The target was an antiterminator Q family protein from Bacillus.

Target sequence: METRRYTGDEAASDLIIDLKEAIRLAKLTDKQRDVLQLHYVFGYKQREIGAQLGIERSVVSRHLLAAEKKITKVYAHWSKLDRIGGYSI

Starting nanobody, numbered sequentially along the chain: QVQLAESGGGLVQPGGSLRLSCSASGGTFYISWMGWYRQAPGKQRELVASIVNSGGVVTNYADSVKGRFTISRDNVEKRVYLEMNNLKPEDTAVYYCNALVDFDVYWGQGTQVTVSS

In silico complex, binder last:
Amino acid sequence: METRRYTGDEAASDLIIDLKEAIRLAKLTDKQRDVLQLHYVFGYKQREIGAQLGIERSVVSRHLLAAEKKITKVYAHWSKLDRIGGYSI
Amino acid sequence: QVQLAESGGGLVQPGGSLRLSCSASGGTFYISWMGWYRQAPGKQRELVASIVNSGGVVTNYADSVKGRFTISRDNVEKRVYLEMNNLKPEDTAVYYCNALVDFDVYWGQGTQVTVSS
């Protein structure tokens, strides 16, 4: 997966903006979004997320995996466009 | 920009009750997850209660407060409450409201709760 090519303080801000856009384009379900937020923003373990959402840990794991796959697909698409066109956006 | 403001803290005797309130302001936004954390001196901040509206309202509580604390929310006024009953000296802490909005976390300033005889 190819990341944006920026440097310095602007690179960190642009990386966060890219991630939020990838998440938007991934079209996550409500459950996938909730699991992703609790895991990556707060750092909760899957059992803790399950308790907070009223679902089992195995269901949390499936939602997280599905969310990550959807996001990875967006980055893969961006990388394919860059390779085909020879430019990075 | 989301801003959170807590109120309702104070000094109370053991066995007493307090109601904390947290209001959200700063624009048009939807908040699916809100929580209350607390931090006692020399201890790590811990989740006390959370409330999420994702296909229905789900609440969650730390074991130490189950049966004594109740989290609720008022979607019209964009507020979340923590009703604290049968308070114990161990509940003494600064209580923080927080929320997740579009993968960003927001915290209030904190409100002191002191349970002492």

All structures and binding outcomes described here were computed rather than measured.

Round 1 made the mutation V105A in the binder's CDR3, and predicted binding was enhanced. Valine had rested against target V41 and F42, whereas alanine touched only F42. Elsewhere, binder S32 gained a hydrogen bond to target D34, and binder L100 reached target L38. The smaller side chain may have let neighboring residues settle closer to the target. This variant became the current lead.

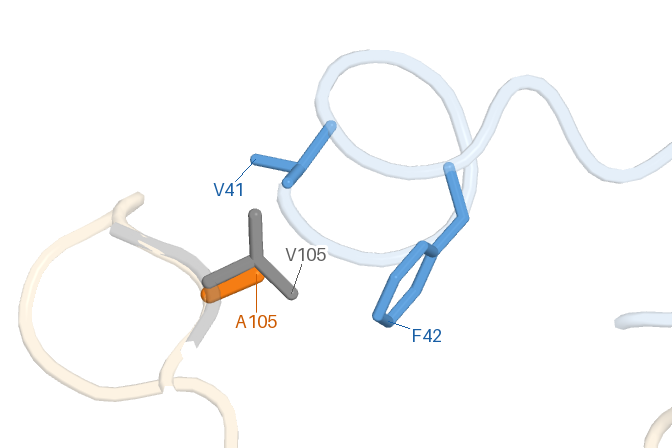
V105A beside target V41 and F42, with the old side chain in gray, the new one in orange and target residues in blue. Dashes in these pictures mark polar contacts in a single prediction; some don't hold up in repeat predictions, and the text doesn't count them.

Round 2 combined Y30D in CDR1 with S54T in CDR2. In short, the prediction was better binding. Binder position 30 made no lasting contact as either tyrosine or aspartate. At position 54, threonine kept serine's hydrogen bond to target D34 and, with one more methyl group, also leaned on target D30. Neither mutation could be credited alone, and both were carried forward.

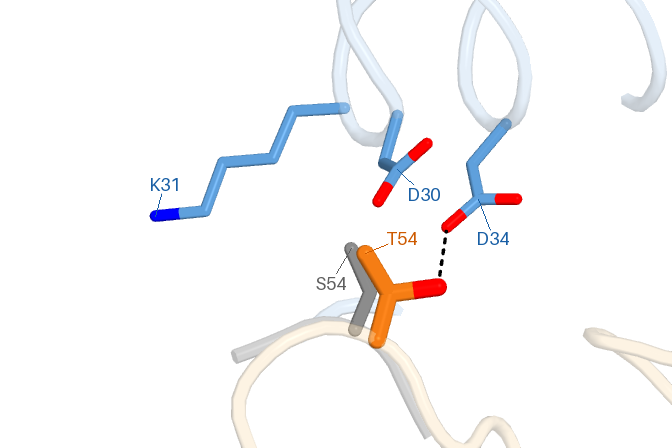
S54T with target D30, K31 and D34.

In round 3, modelled binding for the CDR3 reversion A105V seemed weaker than for the current lead. Valine touched target F42 just as alanine had, so its extra bulk brought no new partner. This agreed with round 1, and alanine stayed.

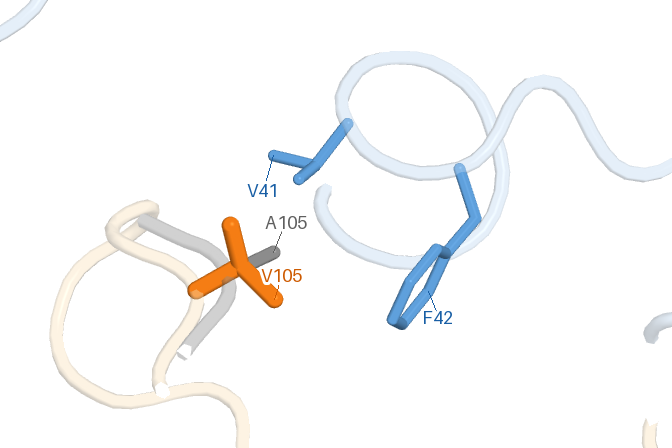
A105V next to target V41 and F42.

Round 4 introduced F103G in CDR3, and predicted binding was greatly diminished. The phenylalanine had nestled among target helix residues I23, R33, L36, Q37 and V41, while its backbone formed a hydrogen bond to Q37. The glycine variant could not be placed reliably on the target. Removing the ring probably emptied a largely nonpolar site and loosened the loop.

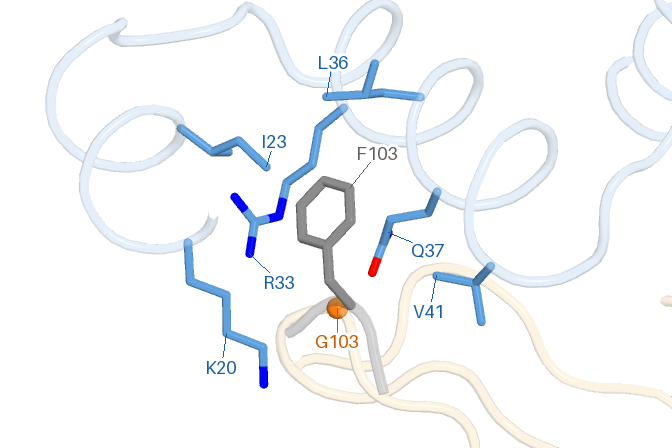
F103G laid onto the earlier design's pose, with target I23, R33, L36, Q37 and V41.

For A105D, the CDR3 mutation of round 5, the prediction came down to far worse binding. Alanine had touched target F42, and aspartate lay against both V41 and F42. A carboxylate pressed onto these nonpolar side chains would give up water without gaining a polar partner, which plausibly accounted for the loss.

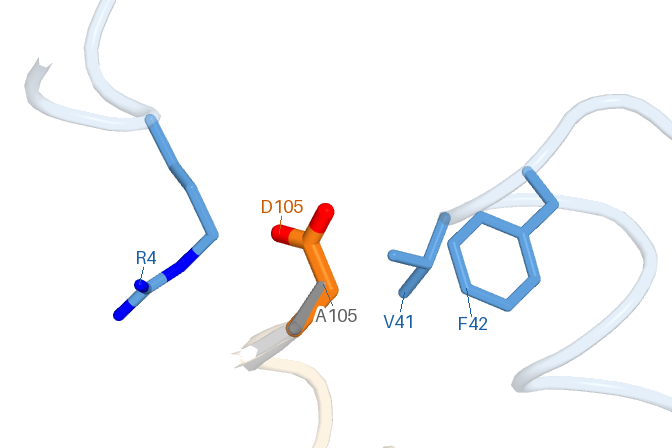
A105D with target R4, V41 and F42.

Round 6 paired F103V with A105H in CDR3, and computed binding strength appeared far lower than for the current lead. No dependable binding arrangement emerged. Valine may have been too short to replace the ring beside target I23 and L36, and histidine too bulky for alanine's place against target F42, but their effects could not be separated.

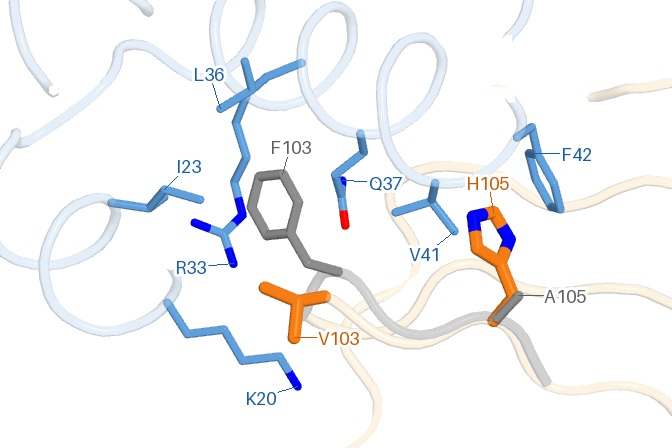
F103V and A105H overlaid on the earlier design's pose, near target I23, L36, Q37, V41 and F42.

Round 7 made N53S in CDR2, and predicted binding was preserved. Neither asparagine nor serine engaged the target consistently, so exchanging these small polar residues presumably mattered little. The current lead kept N53.

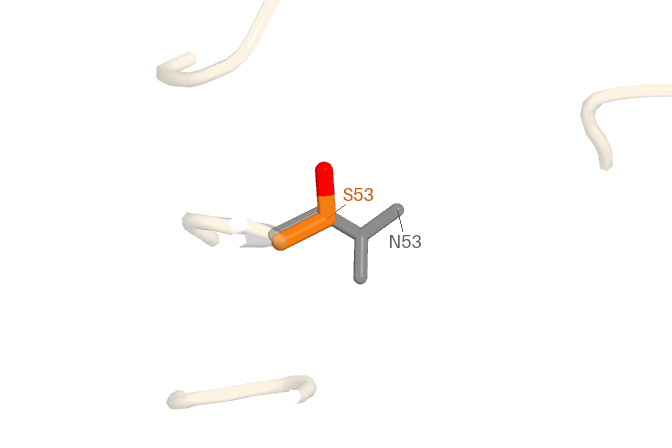
N53S, with no target residue near enough to be drawn.

Round 8 tested W33L in CDR1, and the forecast was better binding. Tryptophan had contacted target L38 and F42 and formed a hydrogen bond to Q52. Leucine kept L38, gave up the others, and met target D34 and Q37. Meanwhile, binder S50 came to rest on target Q52, and binder T54 on target D34. A more compact hydrophobic residue may have allowed CDR2 a closer fit, outweighing the lost hydrogen bond. W33L joined the current lead.

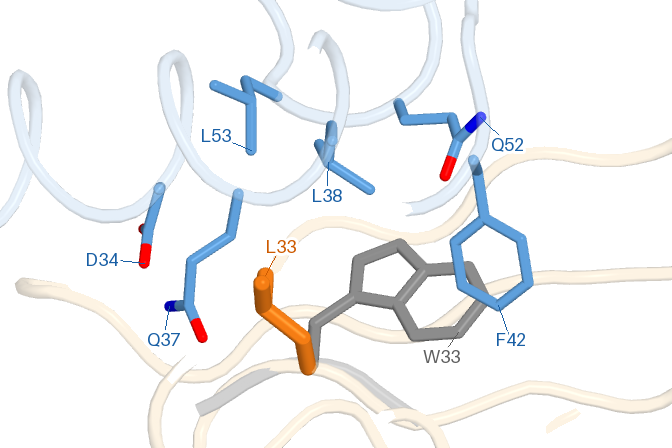
W33L among target D34, Q37, L38, F42 and Q52.

In round 9, predicted binding for the CDR3 variant F103I looked far weaker than for the current lead. The ring's contacts, from target I23 across to V41, gave way to an uncertain placement of the binder. Since isoleucine is also strongly hydrophobic, the site appeared to need phenylalanine's reach or flat shape as well.

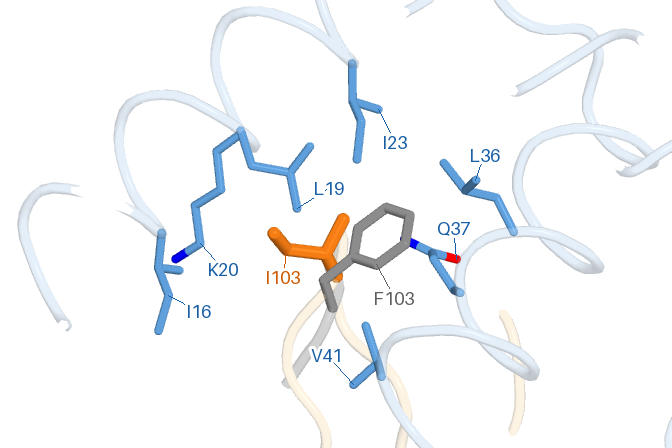
F103I with target I16, L19, K20, I23, L36, Q37 and V41.

Round 10 brought together S32R in CDR1 and F103V in CDR3, and modelled binding fell sharply. Binder S32 had only grazed target D34, whereas F103 had been deeply engaged, and the double mutant had no convincing position on the target. Earlier rounds pointed to the missing ring, although the long, charged arginine could also have contributed.

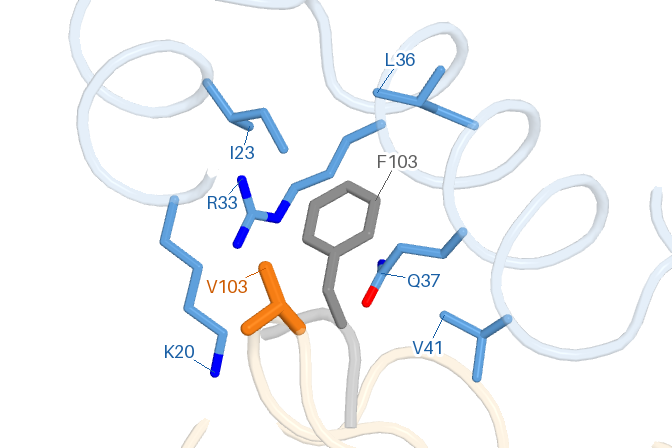
F103V superimposed on the earlier design's pose, with target I23, R33, L36, Q37 and V41.

Round 11 combined S50A in CDR2 with D102V in CDR3. Put briefly, far worse binding was expected. In the current lead, binder S50 touched target Q52, and binder D102 made a salt bridge with target R33 and a backbone hydrogen bond to Q37. The variant's contacts could not be established. Valine cannot form that salt bridge, making it a reasonable suspect, but losing the serine hydroxyl may also have mattered.

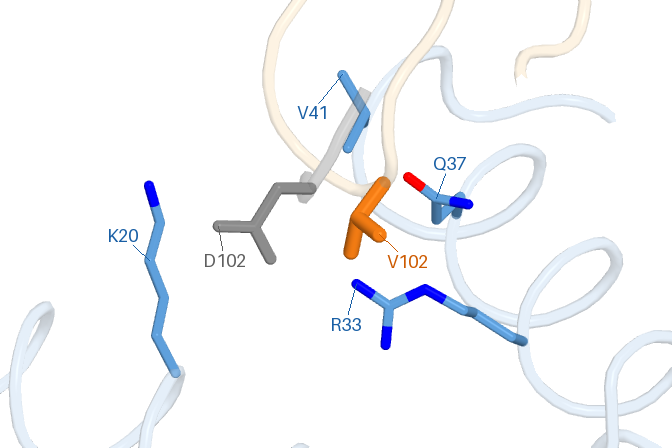
D102V laid onto the earlier design's pose, with target K20, R33, Q37 and V41.

In round 12, computed binding strength for V58L in CDR2 came out far below that of the current lead. Valine had sat against target L53, and with leucine the complex was poorly defined. The chemistry stayed nonpolar, so the longer, differently branched side chain probably did not fit.

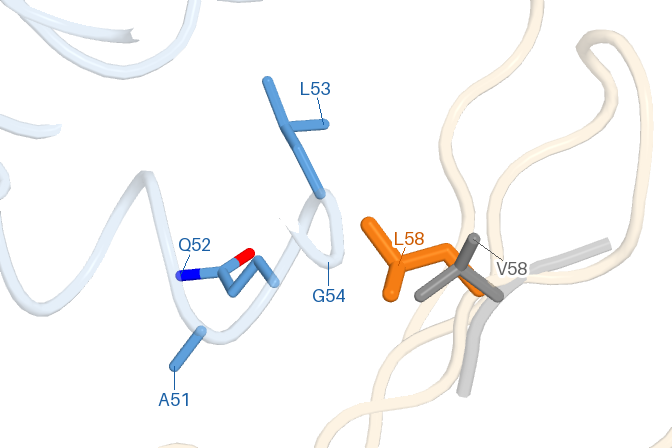
V58L overlaid on the earlier design's pose, beside target A51, Q52, L53 and G54.

Round 13 made S50V in CDR2, and predicted binding was severely reduced. Serine had lain against target Q52, but the valine variant yielded no trustworthy arrangement. Valine branches close to the backbone and has no polar group, and either feature might have suited the neighboring glutamine poorly.

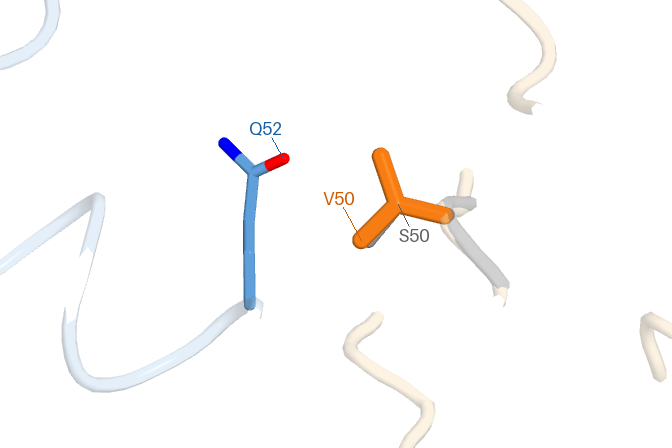
S50V superimposed on the earlier design's pose, beside target Q52.

For round 14, F103S in CDR3, the prediction amounted to far worse binding. A small polar serine could hardly cover the surface that phenylalanine had occupied around target I23, L36 and V41, and the binder's placement became uncertain. The result again suggested a need for the ring.

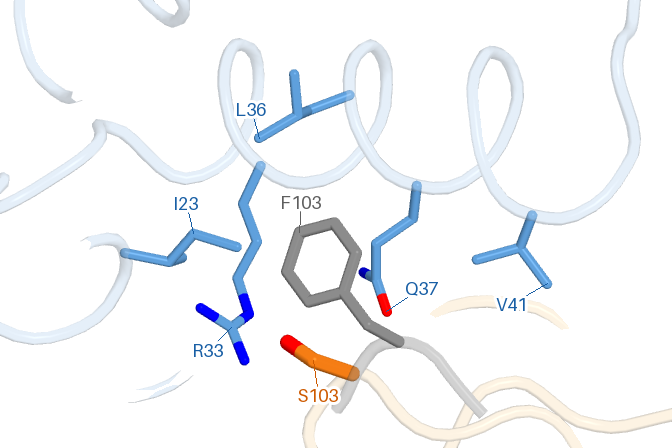
F103S laid onto the earlier design's pose, with target I23, R33, L36, Q37 and V41.

In round 15, modelled binding for the CDR2 reversion T54S seemed level with the current lead. Serine lost threonine's packing against target D30 and D34, but kept the hydrogen bond to D34 and added a backbone hydrogen bond to target K31. The shared hydroxyl therefore looked more relevant than the methyl group, cautioning against crediting round 2 to threonine. The current lead retained T54.

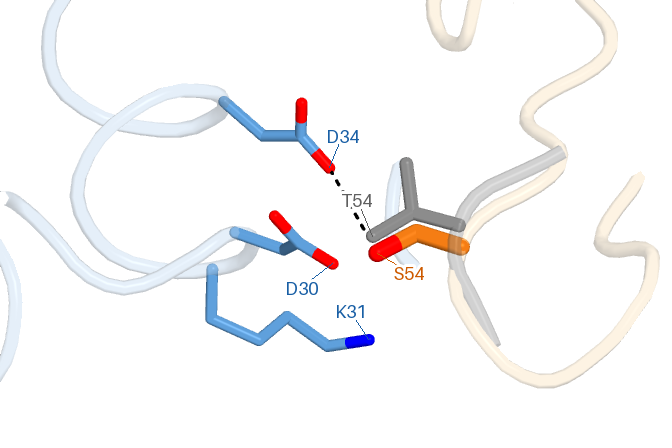
T54S with target D30, K31 and D34.

Round 16 introduced V52H in CDR2 and D102Q in CDR3, and predicted binding dropped steeply. No reliable complex was obtained. Histidine put a larger, polar ring where valine had met target L53, while glutamine removed the charge that had paired with target R33. Either or both could have been responsible.

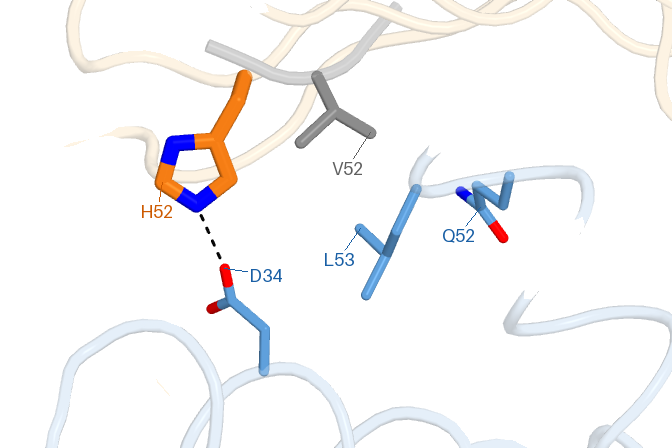
V52H with target D34, Q52 and L53.

Round 17 tested S50R in CDR2, and the prediction was essentially no change in binding. Arginine kept serine's contact with target Q52 and added a hydrogen bond to it. Binder N60 gained a hydrogen bond to the backbone of target A51, while binder T54 stopped packing against target D34. Size alone thus could not explain round 13: a flexible polar side chain apparently found room where valine did not. S50 was retained.

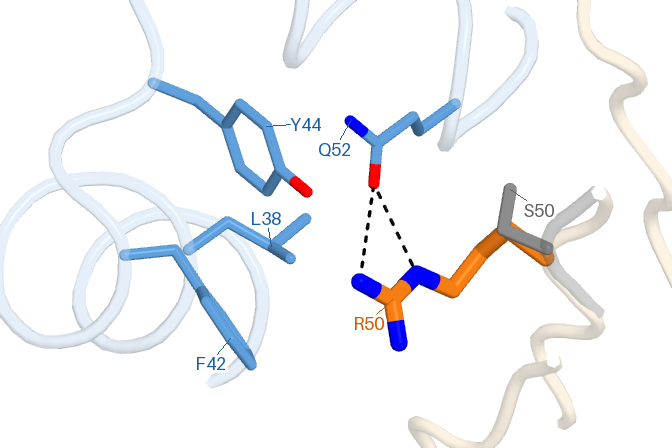
S50R with target L38, F42, Y44 and Q52.

In round 18, expected binding strength for L33V in CDR1 was far lower than for the current lead. Leucine had spanned target D34, Q37 and L38, while the valine variant had no well-defined placement. Because both tryptophan and leucine had reached L38, valine was probably too short or branched too near the backbone.

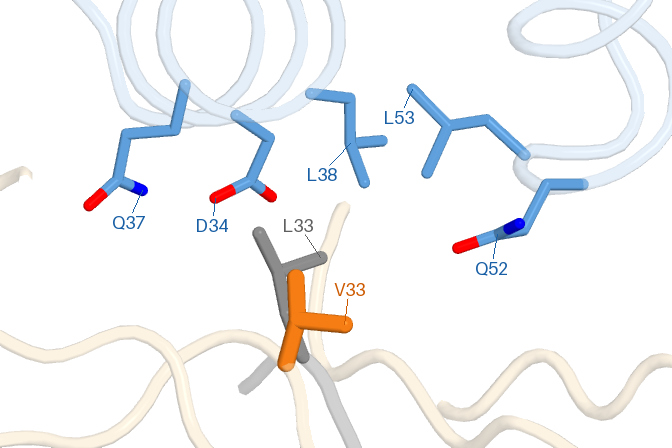
L33V among target D34, Q37, L38, Q52 and L53.

Round 19 made A105Y in CDR3, and predicted binding was greatly weakened. Alanine had fitted against target F42, but the tyrosine variant could not be positioned with confidence. Crowding was a likely cause, since even valine had fared worse than alanine here.

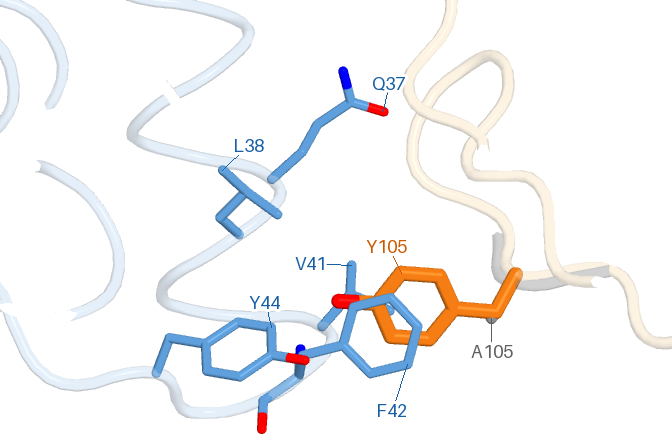
A105Y overlaid on the earlier design's pose, with target Q37, L38, V41, F42 and Y44.

The best design overall was the lead established in round 8, carrying Y30D, W33L, S54T and V105A. It was predicted to bind far better than the starting nanobody, with moderate confidence in its modelled interface.

Final sequence: QVQLAESGGGLVQPGGSLRLSCSASGGTFDISLMGWYRQAPGKQRELVASIVNTGGVVTNYADSVKGRFTISRDNVEKRVYLEMNNLKPEDTAVYYCNALVDFDAYWGQGTQVTVSS

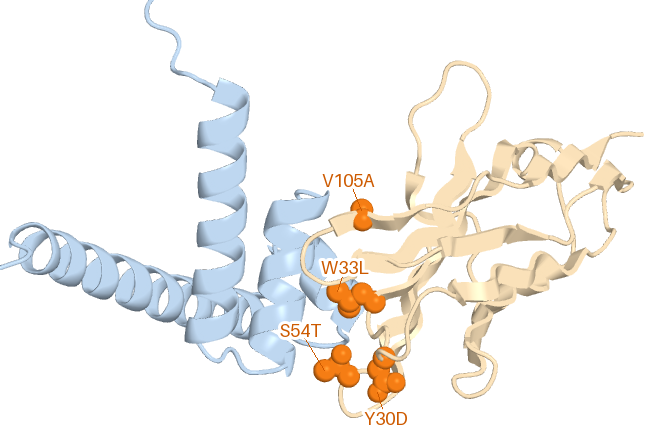
The whole final complex, with the target in pale blue, the binder in pale orange and the side chains that differ from the start as orange spheres.

The predictions favored a binder anchored by CDR3, with F103 set among target I23, R33, L36, Q37 and V41. Target F42 was surrounded by binder N98, L100, A105 and W107, and small, nonpolar alanine was the best residue tried at 105. Acidic binder residues D102 and D104 paired with target R33 and K20, respectively, although D102 was never mutated alone and D104 was untested. Framework residues Y37, L47 and N60, also untested, met target Y44, A51 and Q52.

In the binder's other loops, the predictions favored leucine at 33 against target D34, Q37 and L38, and valine at 58, and perhaps at 52, against target L53. They accepted serine or threonine at 54 for the hydrogen bond to target D34, and serine or arginine at 50 beside target Q52. They argued against replacing the binder's F103 ring, adding bulk or negative charge at 105, putting valine at 33 or 50, and lengthening V58 to leucine.